A tyrosine projects from one helix of the target, a cyclic nucleotide-binding domain-containing protein from Piscirickettsiaceae. Its aromatic ring offers a binder a broad face to lean on, amid a mixture of nonpolar and charged side chains.

The target sequence is: MSLQAHAQIIQQSVLGQDLTEQDAQLLATITRHQKLEAGEFLYQEGQQDNNLYVIVSGKVAVGKEECGRWVDIATLKEGAVAGEMSFVDGNPHTLTLKAIKPTEVLILNREDFEKLVEQSPMTCYHIMRAIIRNGHRLQKEMNMRFLEMSRFIQNQYTL

The starting design, a 90-residue minibinder, is: KIEEVAEEMLDLSEELLEELDEAPHLSSKEALEFAINAFKYMKIYFFFFFFPPNVDFLKKRLRQIESKTKNNSFFFSFSKKLQKIIKKLQ

Here is the predicted structure of the unmutated complex.
Amino acid sequence: MSLQAHAQIIQQSVLGQDLTEQDAQLLATITRHQKLEAGEFLYQEGQQDNNLYVIVSGKVAVGKEECGRWVDIATLKEGAVAGEMSFVDGNPHTLTLKAIKPTEVLILNREDFEKLVEQSPMTCYHIMRAIIRNGHRLQKEMNMRFLEMSRFIQNQYTL
Amino acid sequence: KIEEVAEEMLDLSEELLEELDEAPHLSSKEALEFAINAFKYMKIYFFFFFFPPNVDFLKKRLRQIESKTKNNSFFFSFSKKLQKIIKKLQ
């Protein structure tokens, strides 16, 4: 994949809403991509890799293994960002991410991000802002799904 | 109760986003530091929205983050407000 192709994918992702073209080009120089088959893991809980993942194509199940069984929490689509906690704080991942179908991701490592801080701290600010705004949007979407479920339960009581 | 706490948490995070947008008026290094600290609090939001609520767990994680950001007046106030909201789950 060319640098320009990488930069365009970043710009079109959820991160790109908060990035300039120059920011996306700089970020592309320090990202790599990985292809996954259905059933393969992006990462597992407890893994410590300091990586942020952007889903380019495919679908990823977010879950946790409890008492020997998979607990499905969410599904991430094209454009979604994962691994924020490990990337920023270096903590082990607290969830497991598994490809549901053929999936391609872009990967940003924290150490490479930190090198960019010396070069362009404003680009790094924009990247972090994009991550935070994406997190907020996802949390609002989850809250709306809770509200829809609550209305469904109420409607059953009125029957 | 959980729905009300969720709305209050989201309203509070809007204050965080507004302050984040204003951070570059200081300097690029200060803006980045603010963004990194803001992201630490997003961990509390992530656990609340994607896991069954656990008040003791959320409070413990919040205390850990507070100790790392307590010298910033915005985050001092923000963490106090967030603690009050989370306690409503008890």
């Amino acid at each position: 994949m060319s640098l320009q192709a990488h930069a365009q994918i970043i710009q079109q992702s959820v991160l790109g809403q908060d990035l300039t073209e120059q920011d996306a080009q700089l970020l592309a120089t320090i990202t790599r991509h990985q292809k996954l088959e259905a059933g393969e893991f992006l990462y597992q809980e407890g893994q410590q890799d300091n990586n942020l993942y952007v889903i380019v194509s495919g679908k990823v199940a977010v879950g946790k293994e409890e008492c020997g069984r998979w607990v499905d929490i969410a599904t991430l689509k094209e454009g979604a960002v994962a691994g924020e906690m490990s990337f920023v704080d270096g903590n082990p991942h607290t969830l497991t991410l598994k490809a549901i179908k053929p999936t391609e991701v872009l990967i940003l490592n924290r150490e490479d991000f930190e090198k960019l801080v010396e070069q362009s701290p404003m680009t790094c600010y924009h990247i972090m802002r994009a991550i935070i705004r994406n997190g907020h949007r996802l949390q609002k979407e989850m809250n709306m799904r809770f509200l829809e479920m609550s209305r469904f339960i109420q409607n059953q009581y009125t029957l | 109760k959980i729905e009300e706490v969720a709305e209050e948490m989201l309203d509070l995070s809007e204050e965080l986003l507004e302050e984040l947008d204003e951070a570059p008026h200081l300097s690029s290094k200060e803006a980045l530091e603010f963004a990194i600290n803001a992201f630490k609090y997003m961990k509390i939001y992530f656990f609340f929205f994607f896991f069954p609520p656990n008040v003791d767990f959320l409070k413990k994680r919040l205390r850990q983050i507070e100790s790392k950001t307590k010298n910033n007046s915005f985050f001092f106030s923000f963490s106090k407000k967030l603690q009050k909201i989370i306690k409503k789950l008890q």

The tyrosine is target Y125, and it meets the binder's first two helices. All structures and binding effects here are computed and, however plausible, have not been measured. Each mutant is built on and compared with the incumbent, the best design so far. Its substitutions come in pairs, so their separate effects can only be inferred.

## Mutant 1: A31N and M42L

With A31N and M42L, predicted affinity falls sharply. Binder N31 still rests on target Y125, but brings a polar amide where a methyl group sat. Binder M42 reached target I132 and G135, whereas the shorter, branched leucine reaches only I132. Either change may loosen the fit of helix 2. The starting design remains the incumbent.

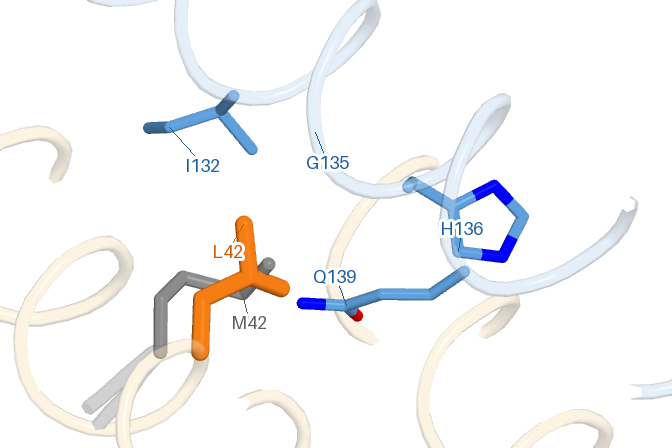
M42L near target I132, G135, H136 and Q139, with the old side chain gray, the new one orange and target residues blue. These views use one predicted model apiece and draw its polar contacts as dashes; the discussion ignores those that don't recur across predictions.

## Mutant 2: S28V and Y45T

S28V with Y45T leaves predicted affinity about the same. Valine sits against target P121 and M122, as serine did. Threonine replaces the tyrosine's packing against target Q139 with a hydrogen bond. These look like even exchanges, and neither is kept.

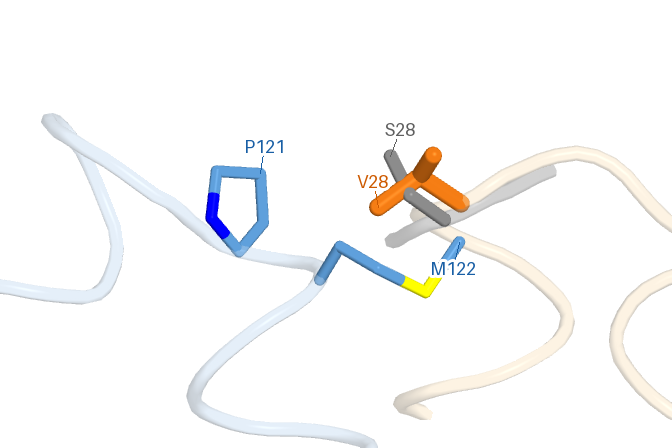
S28V beside target P121 and M122.

## Mutant 3: E7K and F49L

E7K and F49L together are expected to reduce affinity. In helix 1, binder E7 gives up its hydrogen bond to target N143, and the lysine lies near the like charge of target R151. Leucine retains the phenylalanine's partners, target Q139 and N143, but binder L10 loses both. Repulsion or thinner packing could be responsible, and the pair is dropped.

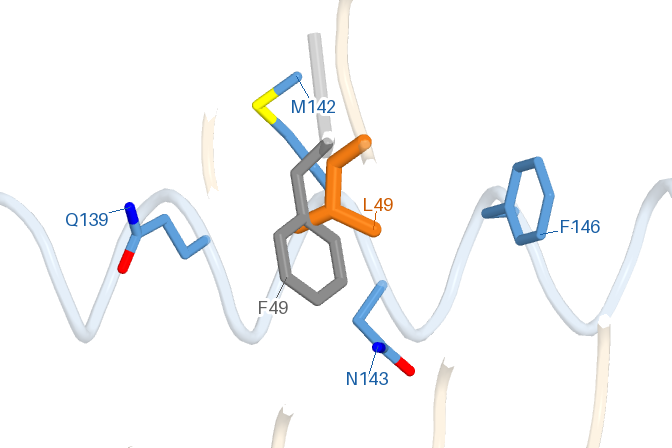
F49L among target Q139, M142, N143 and F146.

## Mutant 4: E7K and F50Y

When E7K is paired with F50Y, predicted affinity holds level. Again the hydrogen bond to target N143 goes. Binder Y50 keeps the phenylalanine's contact with target M142 and adds A74 and L76 on the target's strands. Either this offsets a cost of lysine, or F49L was the liability in mutant 3. The incumbent stands.

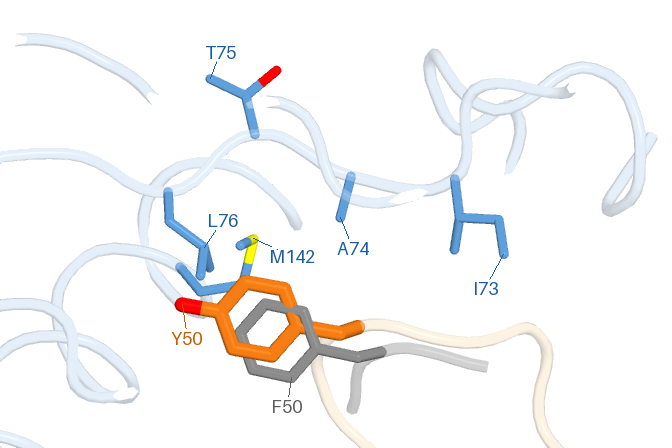
F50Y near target I73, A74, T75, L76 and M142.

## Mutant 5: D21W and Y45F

Little change in affinity is predicted for D21W with Y45F. Tryptophan trades the aspartate's salt bridge to target R133 for packing against target R129, a reasonable partner for an aromatic ring. Binder F45 only grazes target Q139, where tyrosine packed. Gains and losses seem to cancel, and the pair is set aside.

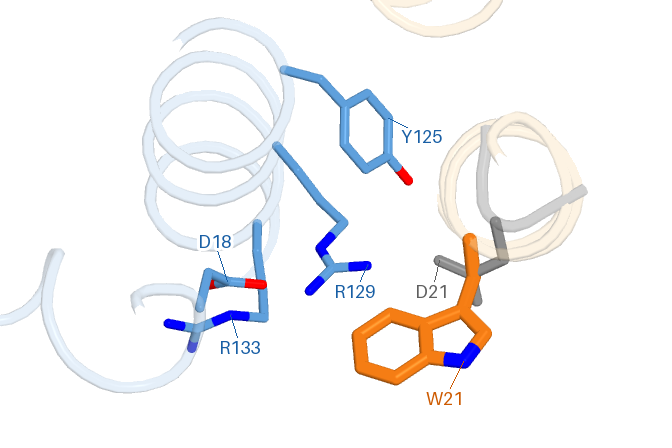
D21W near target Y125, R129 and R133.

## Mutant 6: S13P and A35E

S13P and A35E are expected to reduce affinity greatly. No reliable bound arrangement emerges, so only the old contacts can guide us. Binder S13 hydrogen-bonded to target H136, and proline removes that hydroxyl while tending to break helices. Binder A35 lay against target Y125, where a larger, charged glutamate may not fit. Both are discarded.

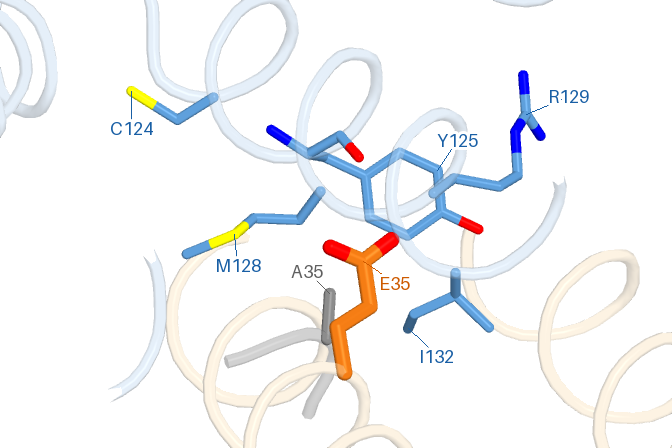
A35E near target C124, Y125, M128, R129 and I132.

## Mutant 7: L17F and F39L

Predicted affinity falls steeply with L17F and F39L. Binder F17 extends the leucine's contact with target H136 to I132 and R133. Binder L39 keeps target V88, I131 and I132 and gains M85, but loses E84 and M128. Nearby, binder M42 loses its packing. Leucine may underfill this largely nonpolar pocket, or the new ring at 17 may crowd the helices apart. The incumbent stays.

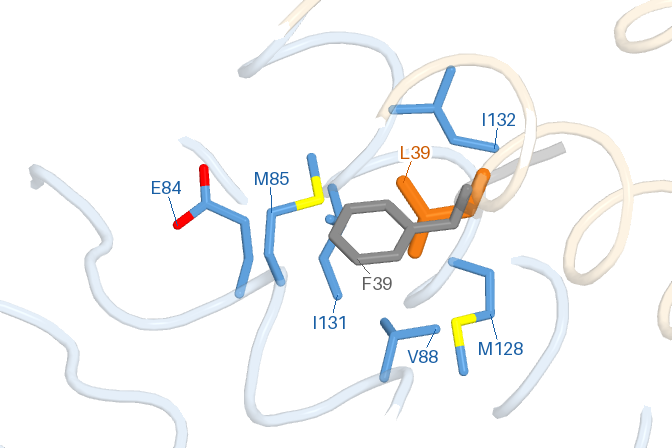
F39L among target E84, M85, V88, M128, I131 and I132.

## Mutant 8: E7F and F50Y

For E7F with F50Y, predicted affinity is essentially unchanged. Binder F7 merely brushes target N143, while Y50 adds target L76 to its contact with M142. As in mutant 4, the glutamate's hydrogen bond seems dispensable, at least alongside Y50. Neither substitution is adopted.

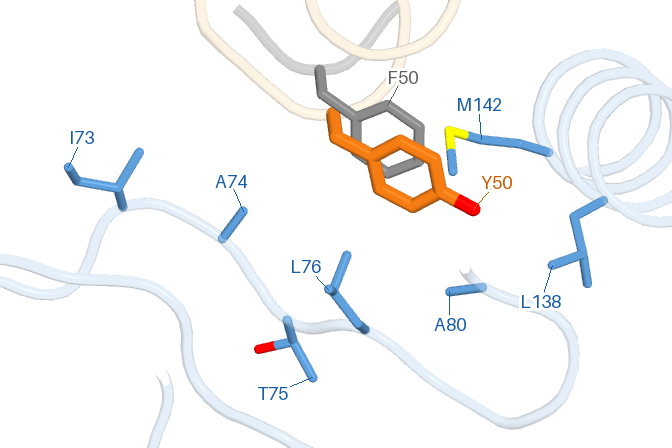
F50Y near target A74, L76, L138 and M142.

## Mutant 9: P24E and K43L

With P24E and K43L, predicted affinity rises. Binder E24 keeps the proline's packing on target Y125, and adds a hydrogen bond to target H126 and a salt bridge to R129. In helix 2, leucine gives up the lysine's salt bridge to target D89 and lies against target E84. An acid beside arginine is a plausible gain, though leucine may also contribute. This mutant becomes the incumbent.

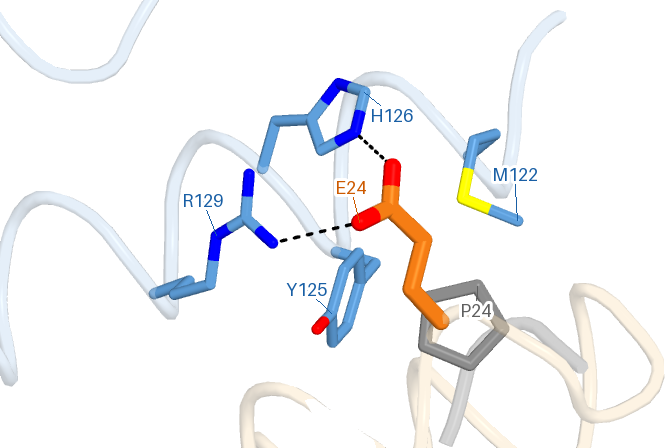
P24E beside target M122, Y125, H126 and R129.

## Mutant 10: L32A and F46L

L32A and F46L are expected to enhance affinity. Binder L32 packed against target V117, C124 and Y125, whereas alanine touches only P121. Binder L46 has just glancing contacts, including target L76, on which phenylalanine packed. Yet binder A35 now reaches target M128, and binder I36 reaches target F113. Less bulk may let helix 2 settle more snugly. Both substitutions join P24E and K43L in the new incumbent.

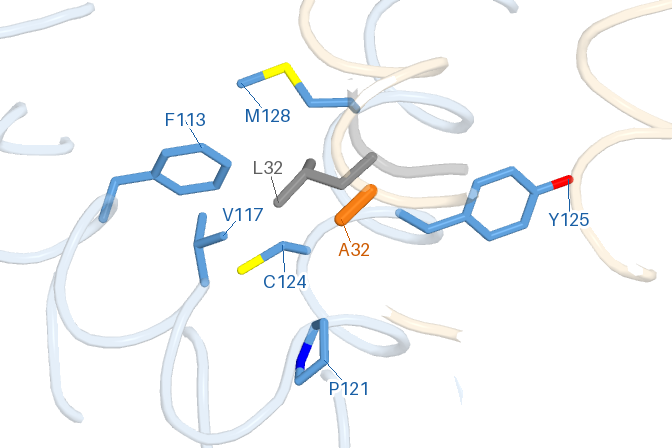
L32A near target F113, V117, P121, C124, Y125 and M128.

## Mutant 11: L10Q and F39K

A large fall in predicted affinity follows L10Q and F39K. Binder L10 lay across target Q139, K140 and N143, and glutamine keeps only K140. In the incumbent, binder F39 sits among target L52, F87, M128, I131 and I132. Lysine contacts only target F87 and V88, plus E114 through a salt bridge, and the binder shifts. The bridge probably cannot repay the lost nonpolar packing. The pair is dropped.

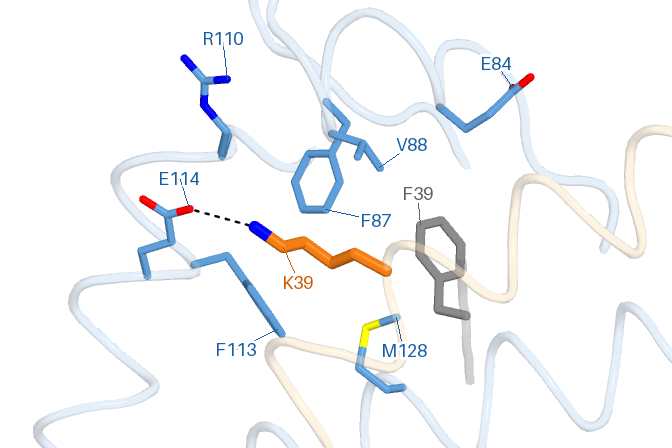
F39K near target F87, V88, E114 and M128.

## Mutant 12: L10Q and R61K

Combining L10Q with R61K is expected to reduce affinity. In helix 3, lysine preserves the arginine's packing on target M85 and salt bridge to D89. Binder Q10 hydrogen-bonds to target N143, but again packs only on K140, making the loss of leucine the likelier cause. The milder decline suggests that F39K accounts for much of the drop in mutant 11. The incumbent holds.

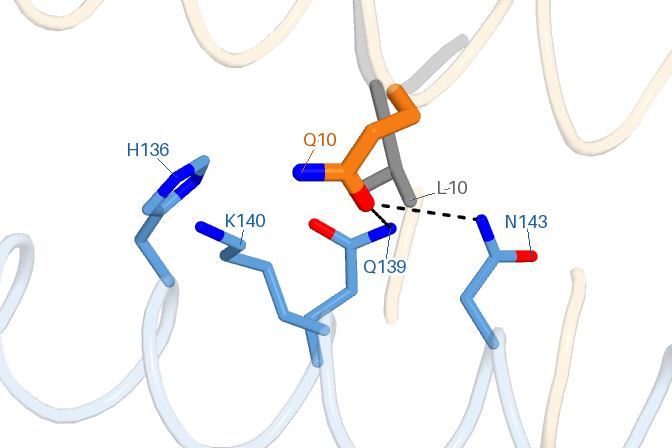
L10Q beside target H136, Q139, K140 and N143.

## Mutant 13: S13T and K29M

Predicted affinity falls with S13T and K29M. Threonine touches target H136 without the serine's hydrogen bond, and binder E14 also loses its bond to that histidine. Binder K29 formed a salt bridge with target E118 and packed on P121, both of which uncharged methionine only skims. The lost polar pairings could explain the decline, and neither substitution is kept.

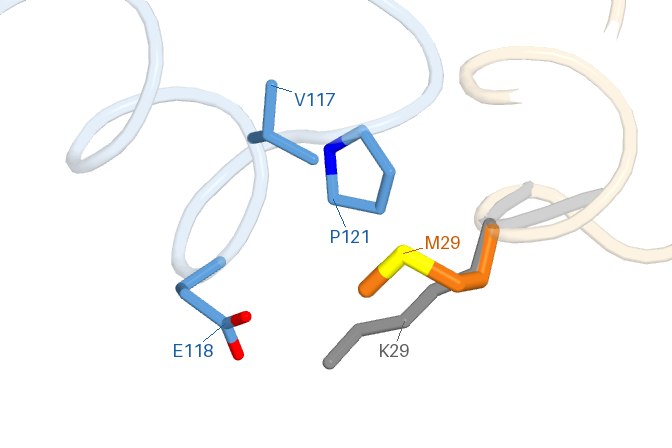
K29M near target V117, E118 and P121.

## Mutant 14: L43V and P52E

The pair L43V and P52E is expected to reduce affinity. Valine keeps the leucine's contact with target E84 and adds M85, though it suits a helix less well. Binder P52, in a loop, rested on target I73, and glutamate finds no lasting partner. Losing a rigid, nonpolar ring there may be costly. The incumbent is retained.

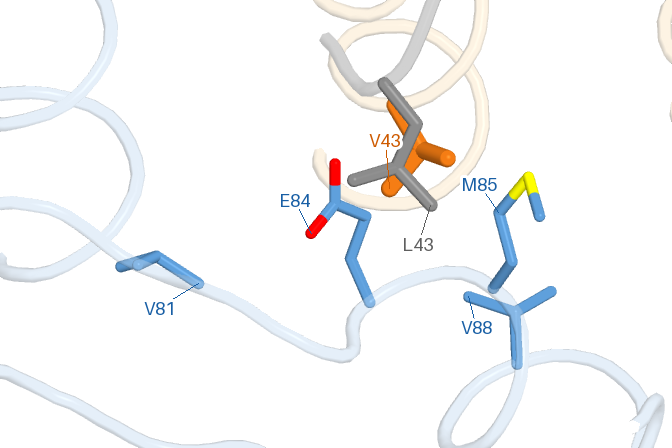
L43V near target V81, E84, M85 and V88.

## Mutant 15: F39K and M42Q

With F39K and M42Q, predicted affinity falls a long way. The model cannot place this binder with confidence. Both original side chains covered target I131 and I132, so charged and polar replacements probably leave that nonpolar surface poorly matched. The mutant is discarded.

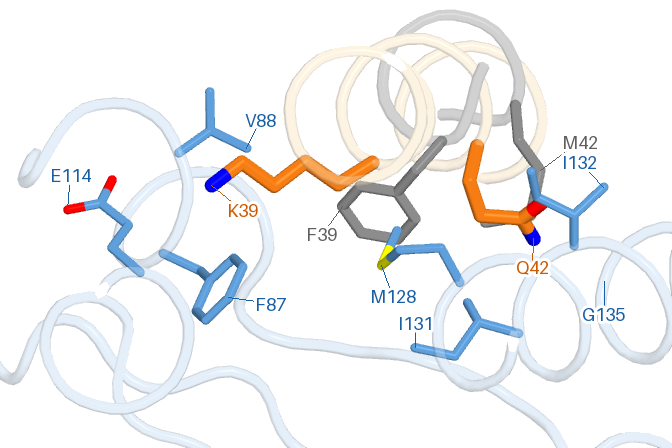
F39K and M42Q near target F87, M128, I131, I132 and G135.

## Mutant 16: Y45R and F57Y

Y45R with F57Y makes predicted affinity fall. Arginine hydrogen-bonds to target Q139 in place of the tyrosine's packing, much as threonine did in the neutral mutant 2. Binder Y57, in helix 3, rests on target M85 as phenylalanine did. These contacts offer no clear explanation, and the pair is not kept.

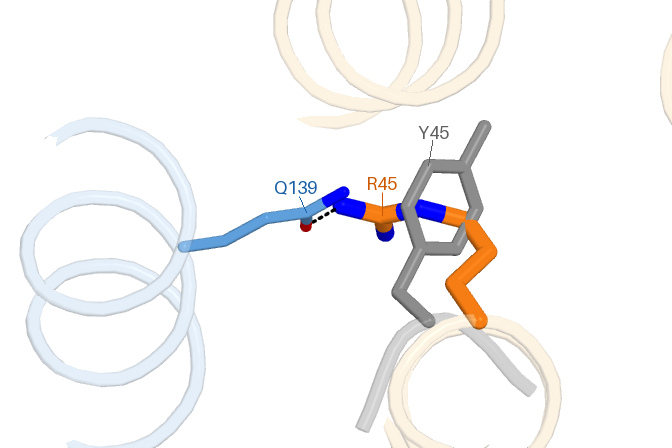
Y45R beside target Q139.

## What the predictions favor

The best design is mutant 10, carrying P24E, L32A, K43L and F46L. Its predicted affinity is far above that of the start, and its interface is modelled with confidence.

Its sequence is: KIEEVAEEMLDLSEELLEELDEAEHLSSKEAAEFAINAFKYMLIYLFFFFFPPNVDFLKKRLRQIESKTKNNSFFFSFSKKLQKIIKKLQ

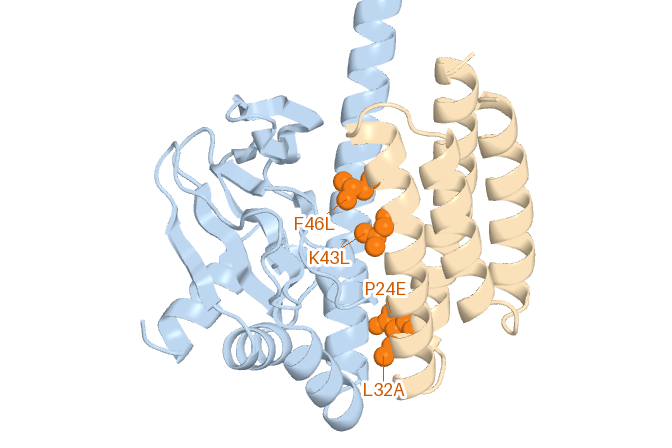
The final complex, with the target pale blue, the binder pale orange and side chains that differ from the start as orange spheres.

The predictions favor a nonpolar center, with binder F39 and M42 covering target I131 and I132. Every mutant altering either position shows a large predicted loss. Beside target Y125 they favor alanines at binder 31 and 35, and the reduced bulk of A32 and L46 succeeds as a pair. Binder L10, L43 and P52 supply further nonpolar packing.

Around this center, they favor matched polar groups: binder E24 with target R129, binder K29 with target E118, and binder S13 and E14 with target H136. Binder positions 7, 21, 28, 45 and 50 appear more tolerant, depending on the accompanying substitution.

The changes to avoid, by these predictions, are smaller or polar residues at binder 39 and 42, glutamine at 10, larger polar groups at 31 and 35, and proline within helix 1 at 13. Each of these lessons rests on paired substitutions.